# Nanobody substitutions at the interface with an apricot DUF4219 protein

The target is a DUF4219 domain-containing protein from Prunus armeniaca.

Target sequence: MERQYGSSSHPPQFNGENYGEWKARIQAYIWAQGDDVWDLVLEGYAAPTKTERTIEKRKIETKDGVEEKDVVVSEFQIPKPKIEWTAEEKAMSVYNQKGIHAIFVAISSEQFAHIRNCKTSKEVWDNLIIVQGE

Starting nanobody (numbered sequentially, not by an antibody scheme): QVQLQESGGGLVQAGGSLRLSCAASRSIDEFDYTNWYRQPPGMQRELVATIFSAGITIYADSVKGRFTISRDRARNTVYLQMNSLKPEDTGVYYCNAELEDEETGERLDYWGQGTQVTVSS

Computed backbone of the complex, before any changes:
């Protein structure tokens, strides 16, 4: 009975009034979910990527004649498939999900519609003023 | 598109149990999280429980220790086991899932139609 005096497992709900007070309380709730969760709200989550290479076989003249060699001609980043994610990469994704979840379940469906295009907890947080209705 | 269908609601006496099901038309591994909400008569919808993609769960204080959210990946179904039911648990229970569309990057949410739970004293 004495451990919690309010819903620490339930994010504070936004009723459309006192936005500044609510924002401070939702920040405290998110931070209580873990420093890593709050850090991603501040710093921004990025999904893991991996390097993709384009390779060409080129014929190269040597003293012994012509040899074929693989030459890297381009490198670029592509999304890393989830099956290849490390435990740390999976954890970071969950921290982002927790940040997003805390806010999305704390607002009405009408307010959610205004910020549903945000893809990270940082984007949700940075655009949160929109739920104020103006 | 994802379709969610709730089932398992009904009339039960206080102290009883029900298990709600939320069947998805696609793999539930695609969801970032799945929520159960409830809407008591004459009140606003409220969050009951969440299960995240990694299996971590969150519960409203009012249901902690009585309700358990779980999933069966083979059946693409998320469950809410409700034990020690009280008249206050009466309401329409909704399943909601959110995911990021891998092609567009947009966040999408889906809702079921709801299933009625009535707990009589």

All complexes are modeled, and all binding outcomes are predictions drawn from them rather than measurements.

## CDR2 and the interface periphery

The first candidate, p.Ile56Asp with p.Asp109Glu, looks like an improvement in predicted binding. In CDR2, Ile56 rests against target Lys98, whereas Asp56 forms a salt bridge with it. In CDR3, Glu109 still meets target Phe112 but loses the salt bridge to target Arg116. Charge pairing at Lys98 is a plausible cause, though untested alone. This candidate becomes the parent sequence.

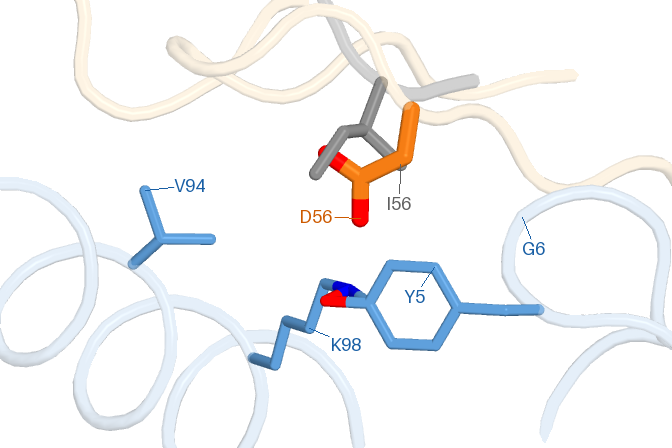
The p.Ile56Asp site with target Val94 and Lys98, showing the old side chain in gray, the new one in orange and target residues in blue. In every panel, a dashed line is a polar contact in that particular model; the text counts only contacts that most of the models share.

The p.Asp56Thr and p.Tyr59Pro variant, set against the parent sequence, is a weaker predicted binder. Neutral Thr56 gives up the salt bridge and only grazes target Val94 and Lys98. Pro59, lacking an amide hydrogen, loses the backbone hydrogen bonds of Tyr59 to target Ser8 and His10. Either loss could matter, and neither substitution is kept.

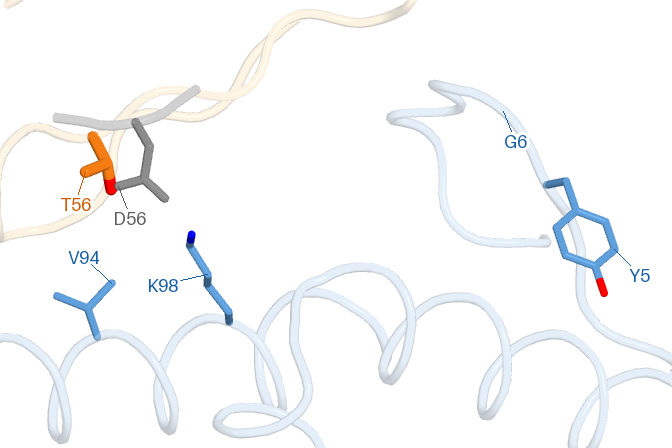
The p.Asp56Thr site with target Val94 and Lys98.

Combining p.Glu30Asp with p.Glu109Asp makes no appreciable difference to predicted binding. In CDR1, Asp30 loses a marginal contact with target Lys82. Asp109 trades contact with target Phe112 for the original salt bridge to Arg116. The two acids appear interchangeable at 109, which points indirectly to Asp56 as the source of the earlier gain. The parent sequence stands.

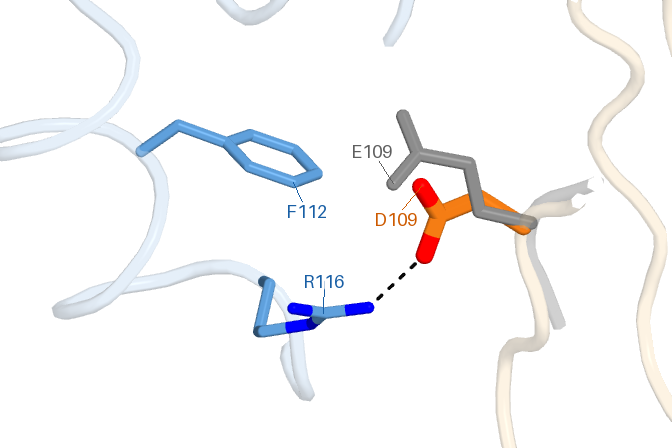
The p.Glu109Asp site with target Phe112 and Arg116.

In silico, the affinity of the p.Tyr59Lys variant is on par with that of the parent sequence. The backbone hydrogen bonds to target Ser8 and His10 give way to one with Ser9. This CDR2 position seems to act through its main chain, which lysine preserves and proline alters. Tyr59 is retained.

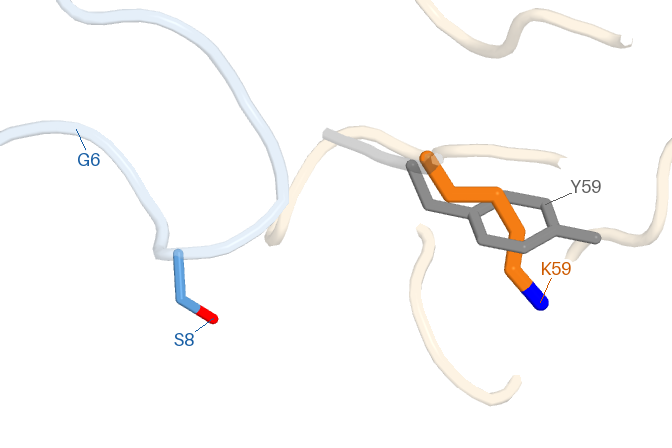
The p.Tyr59Lys site with target Gly6 and Ser8.

## Aromatic residues facing target His101

For the candidate carrying p.Phe52His and p.Thr104Trp, predicted binding is much weaker than that of the parent sequence. Phe52 in CDR2 lies against target Gln97, Lys98 and His101, while the smaller, more polar His52 only brushes Lys98. In CDR3, Thr104 skims target Lys119, but bulky Trp104 meets target Pro79, Lys80 and Pro81. The nanobody repositions and the Asp56 salt bridge breaks. Both substitutions are discarded.

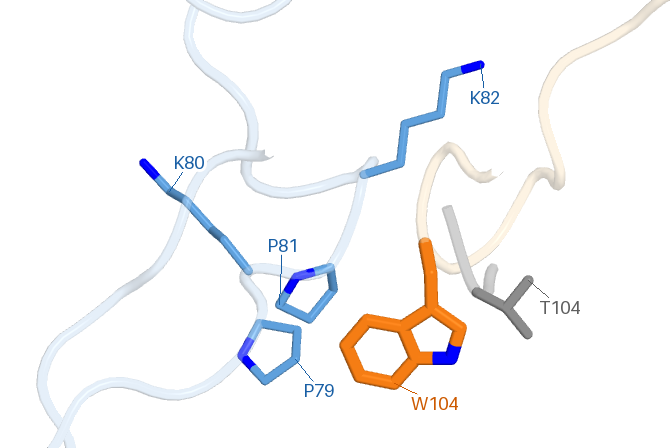
The p.Thr104Trp site with target Pro79, Lys80, Pro81 and Lys82, with the old binder overlaid on the new pose.

With p.Tyr33Val, predicted binding moves sharply downward. This CDR1 residue contacts target His101 both before and after, although binder Ile58 loses its own contact with that histidine. The contacts alone do not explain so large a drop, but valine probably cannot match the broad surface of an aromatic ring. Tyr33 stays.

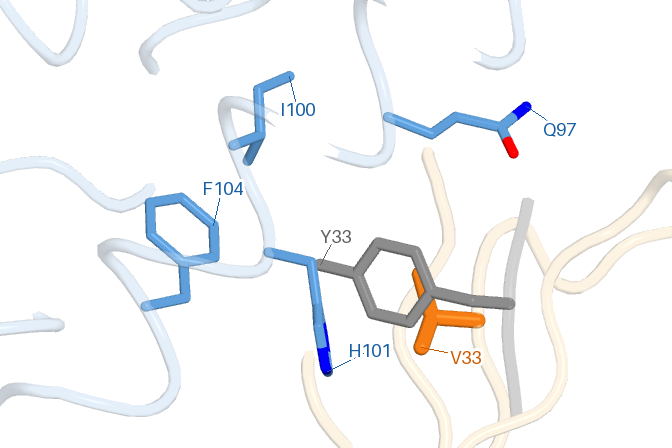
The p.Tyr33Val site with target Gln97, Ile100, His101 and Phe104.

The p.Phe52Ala and p.Asp56Ile candidate looks like a large step backward in the predictions. No reliable binding arrangement emerges, so its contacts cannot be assigned. Alanine removes the ring that covers target Gln97, Lys98 and His101, and isoleucine removes the charge paired with Lys98. The starting design accommodates Ile56, which casts more suspicion on Ala52. Neither is kept.

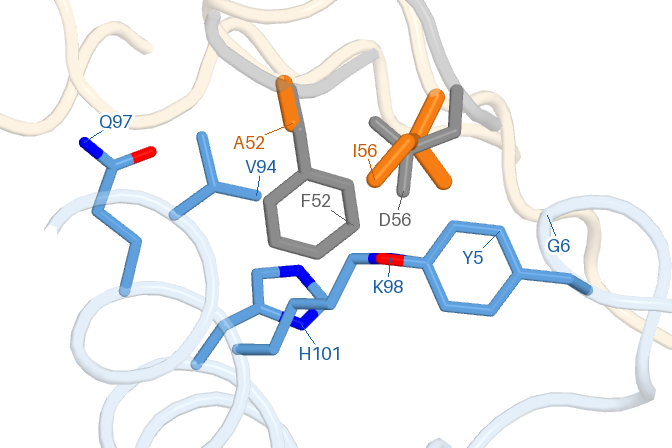
The p.Phe52Ala and p.Asp56Ile sites, overlaid on the earlier pose, with target Gln97, Lys98 and His101.

Set against the parent sequence, the p.Phe52Glu and p.Gly105Gln variant is a far weaker predicted binder. Its placement on the target is again uncertain. Glutamate puts a charge where a nonpolar ring lay, and glutamine may restrict CDR3 where glycine lightly touched target Lys119. The parent sequence is unchanged.

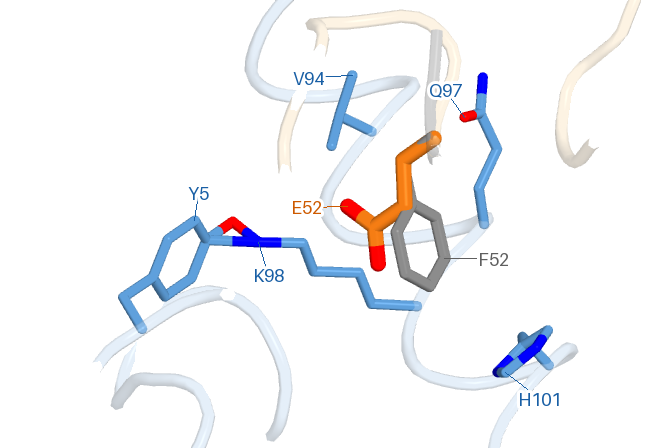
The p.Phe52Glu site, overlaid on the earlier pose, with target Gln97, Lys98 and His101.

Pairing p.Phe52Glu with p.Asp56Tyr is a major loss for predicted binding. This complex also lacks a dependable geometry. Moving the acid to 52 and the ring to 56 apparently does not reproduce the original contacts around target Lys98, and the pair is dropped. Each replacement of Phe52 accompanies a steep decline, although none is tested alone.

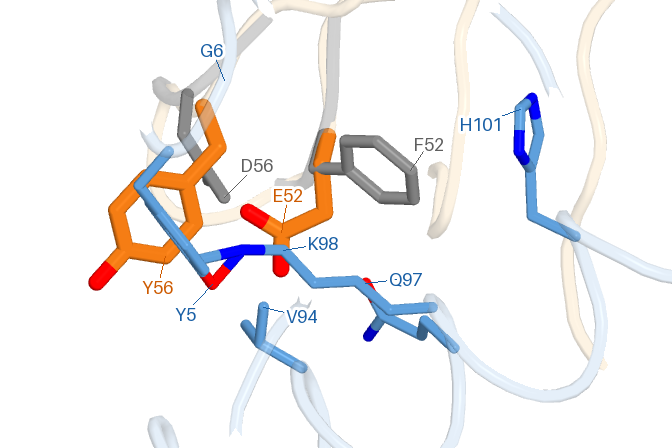
The p.Phe52Glu and p.Asp56Tyr sites, overlaid on the earlier pose, with target Val94, Gln97, Lys98 and His101.

## CDR1 and CDR3 along the target's helices

In silico, affinity declines steeply for the p.Asp32Ile and p.Arg107Ser variant. Ile32 in CDR1 contacts target Gln97, as aspartate does. In CDR3, Arg107 reaches target Ile100 and Lys119, whereas short Ser107 settles by target Phe104 and Phe112 and hydrogen bonds with Arg116. These new bonds bring no net benefit, perhaps because the reach of arginine matters more. Neither substitution is adopted.

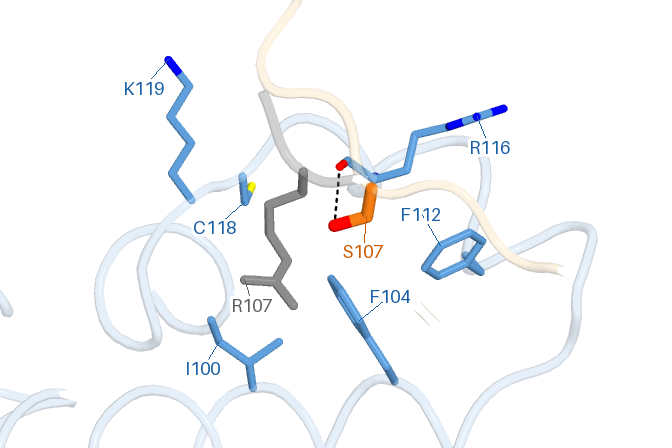
The p.Arg107Ser site with target Ile100, Phe104, Phe112, Arg116 and Lys119.

The candidate with p.Tyr33Pro and p.Glu98Tyr has much weaker predicted binding than the parent sequence. Pro33 keeps only a glancing contact with target Gln97 and His101. Tyr98 in CDR3 meets target Phe112 more fully than glutamate does, but framework Leu47 loses contact with target Val105. The result is consistent with a need for the ring at 33, and the pair is set aside.

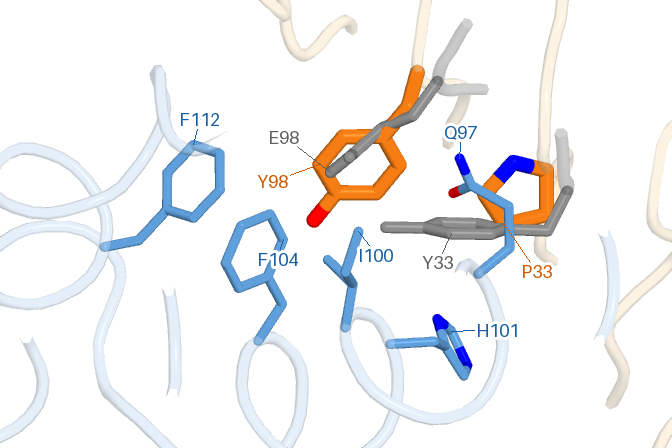
The p.Tyr33Pro and p.Glu98Tyr sites with target Gln97, His101, Phe104 and Phe112.

With p.Asp32Phe, predicted binding moves upward. Phe32 lies against target Gln97, as aspartate did, and its flat ring probably offers more surface without the cost of shielding a charge from water. Binder Ser53 loses its hydrogen bond to Gln97, while binder Arg107 gains one and also contacts target Phe104. This candidate becomes the parent sequence.

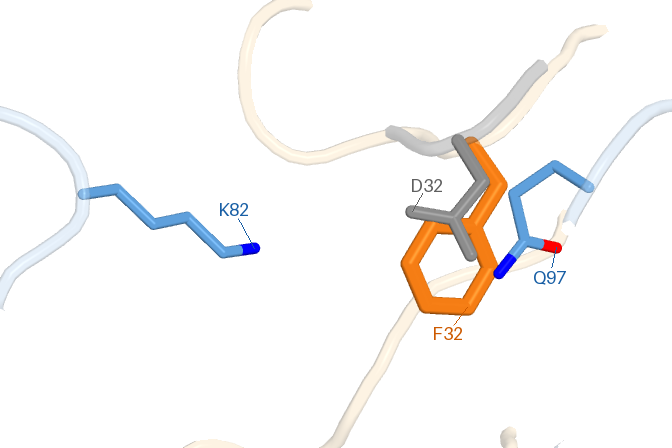
The p.Asp32Phe site with target Lys82 and Gln97.

## The CDR loops around target Gln97 and the N-terminal segment

The p.Ala54Ser and p.Ile58Leu candidate looks like an improvement in the predictions. In CDR2, Ser54 keeps the contact of alanine with target Val94. Ile58 sits against target Ser8 and His101, whereas Leu58 makes only light contacts across target Ser7, Ser8, Ser9, Tyr29 and His101. These changes do not explain the gain. Both substitutions enter the parent sequence.

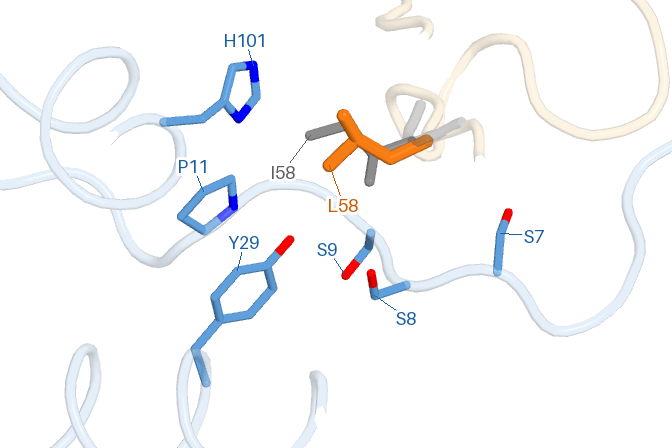
The p.Ile58Leu site with target Ser7, Ser8, Ser9, Tyr29 and His101.

The p.Phe32Gly and p.Tyr33Asp variant, set against this parent sequence, is a far weaker predicted binder. It has no well-defined position on the target. Removing the adjacent CDR1 rings probably leaves target Gln97 and His101 poorly covered, and aspartate introduces a charge in place of one. Both aromatic residues stay.

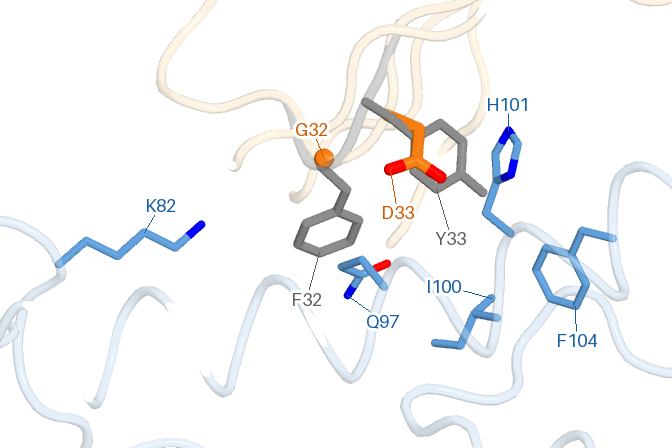
The p.Phe32Gly and p.Tyr33Asp sites, overlaid on the earlier pose, with target Gln97 and His101.

Together, p.Phe32Trp and p.Asn35Ala are a large loss for predicted binding. Trp32 extends beyond target Gln97 to Ile100, and binder Arg107 loses contact with both. Ala35 in CDR1 cannot make the hydrogen bond that asparagine forms with target His101. The parent sequence stands.

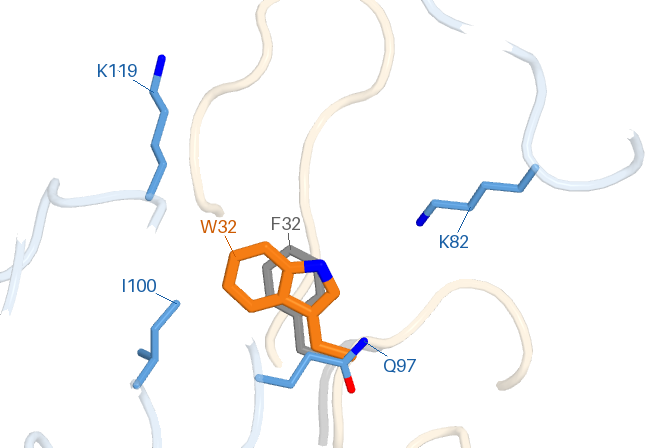
The p.Phe32Trp site with target Gln97 and Ile100.

In silico, affinity falls sharply for the p.Leu58Tyr and p.Arg107Glu variant. Tyr58 replaces light contacts with a hydrogen bond to the backbone of target Ser9. Glu107 forms a salt bridge with target Arg116, but the contacts of arginine with target Gln97, Ile100 and Phe104 are gone. The nanobody shifts, and the new polar pairings apparently fail to compensate. Neither substitution is kept.

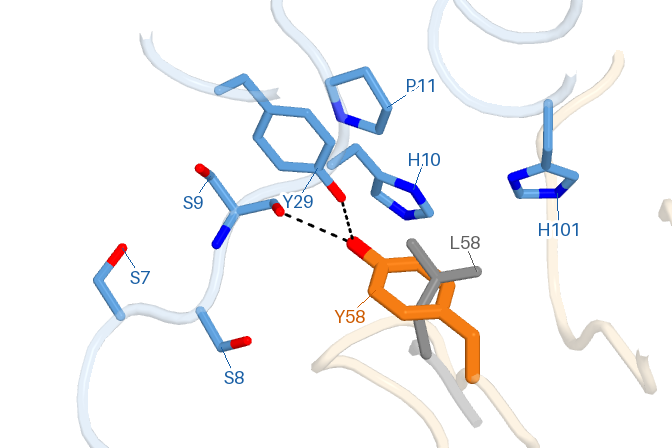
The p.Leu58Tyr site with target Ser9, His10, Tyr29 and His101.

For p.Phe32Trp alone, predicted binding is weaker than that of the parent sequence. The larger ring again reaches target Ile100 and seems to crowd binder Arg107 away from that residue and from target Gln97. The decline is smaller than with p.Asn35Ala included, which suggests that the Asn35 hydrogen bond contributes in its own right. Phe32 is retained.

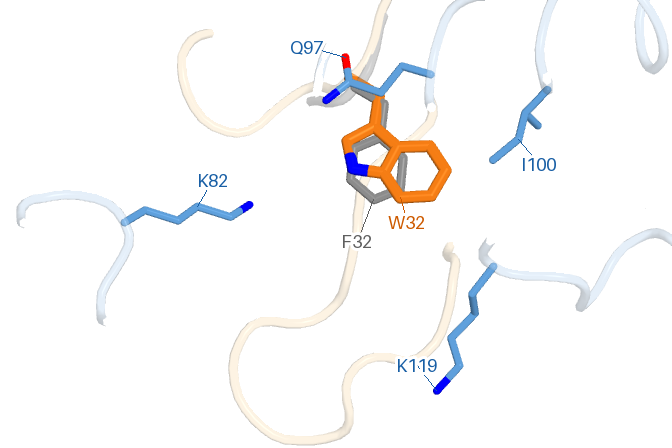
The p.Phe32Trp site with target Lys82, Gln97, Ile100 and Lys119.

With p.Gly105Gln and p.Arg107Leu, predicted binding moves downward. Gln105 rests against target Lys119 in place of the backbone hydrogen bond made by glycine. Leu107 contacts target Ile100, Phe112 and Cys118 and pairs with the Arg116 backbone, but loses the hydrogen bond to Gln97, and the binding geometry changes. Leucine may supply only the nonpolar part of arginine's role. Both substitutions are discarded.

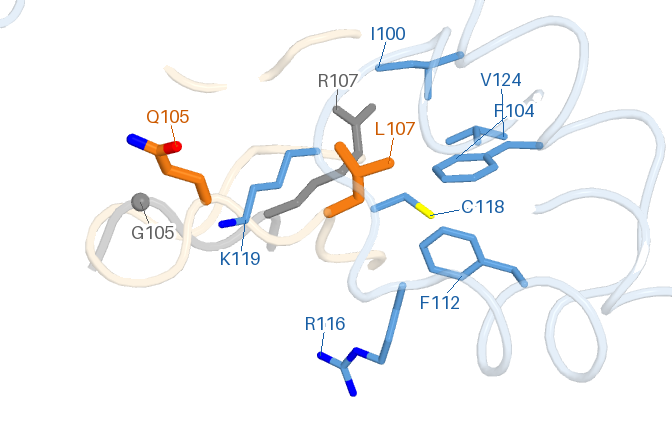
The p.Gly105Gln and p.Arg107Leu sites with target Ile100, Phe112, Arg116, Cys118 and Lys119.

## The interface as a whole

The best design carries p.Asp32Phe, p.Ala54Ser, p.Ile56Asp, p.Ile58Leu and p.Asp109Glu. It is predicted to bind far better than the starting nanobody, with a confidently modeled interface.

Final sequence: QVQLQESGGGLVQAGGSLRLSCAASRSIDEFFYTNWYRQPPGMQRELVATIFSSGDTLYADSVKGRFTISRDRARNTVYLQMNSLKPEDTGVYYCNAELEDEETGERLEYWGQGTQVTVSS

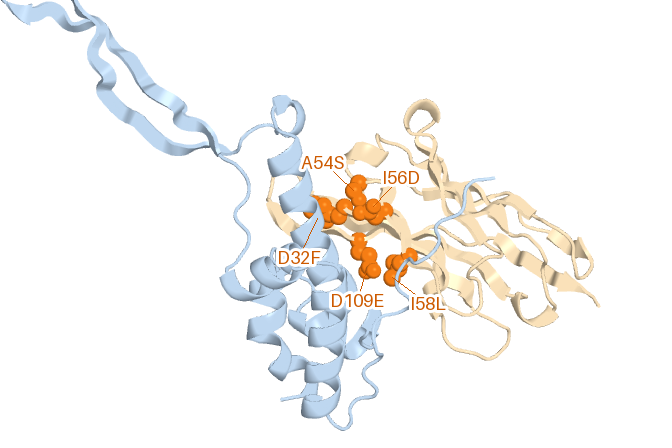
The final complex, with the target in pale blue, the binder in pale orange and side chains that differ from the start as orange spheres.

The predictions favor aromatic coverage of the target helix bearing Gln97, Lys98 and His101. Binder Phe32 covers Gln97, Tyr33 meets His101, and Phe52 spans Lys98 and His101. Binder Asn35 and Thr50 add hydrogen bonds to His101, though Thr50 is never varied. Around this core, the models favor an acid at binder position 56 opposite target Lys98, and an arginine at 107 that hydrogen bonds to target Gln97 while lying along Ile100 and Phe104. The evidence for positions 52, 56 and 107 comes from paired substitutions.

The periphery appears more permissive, accepting tyrosine or lysine at binder position 59 and either acid at 109. The predictions argue against small or charged replacements at 33 and 52, tryptophan at 32, removal of Asn35, and possibly proline at 59. They also disfavor trading the contacts of Arg107 for new bonds to target Arg116.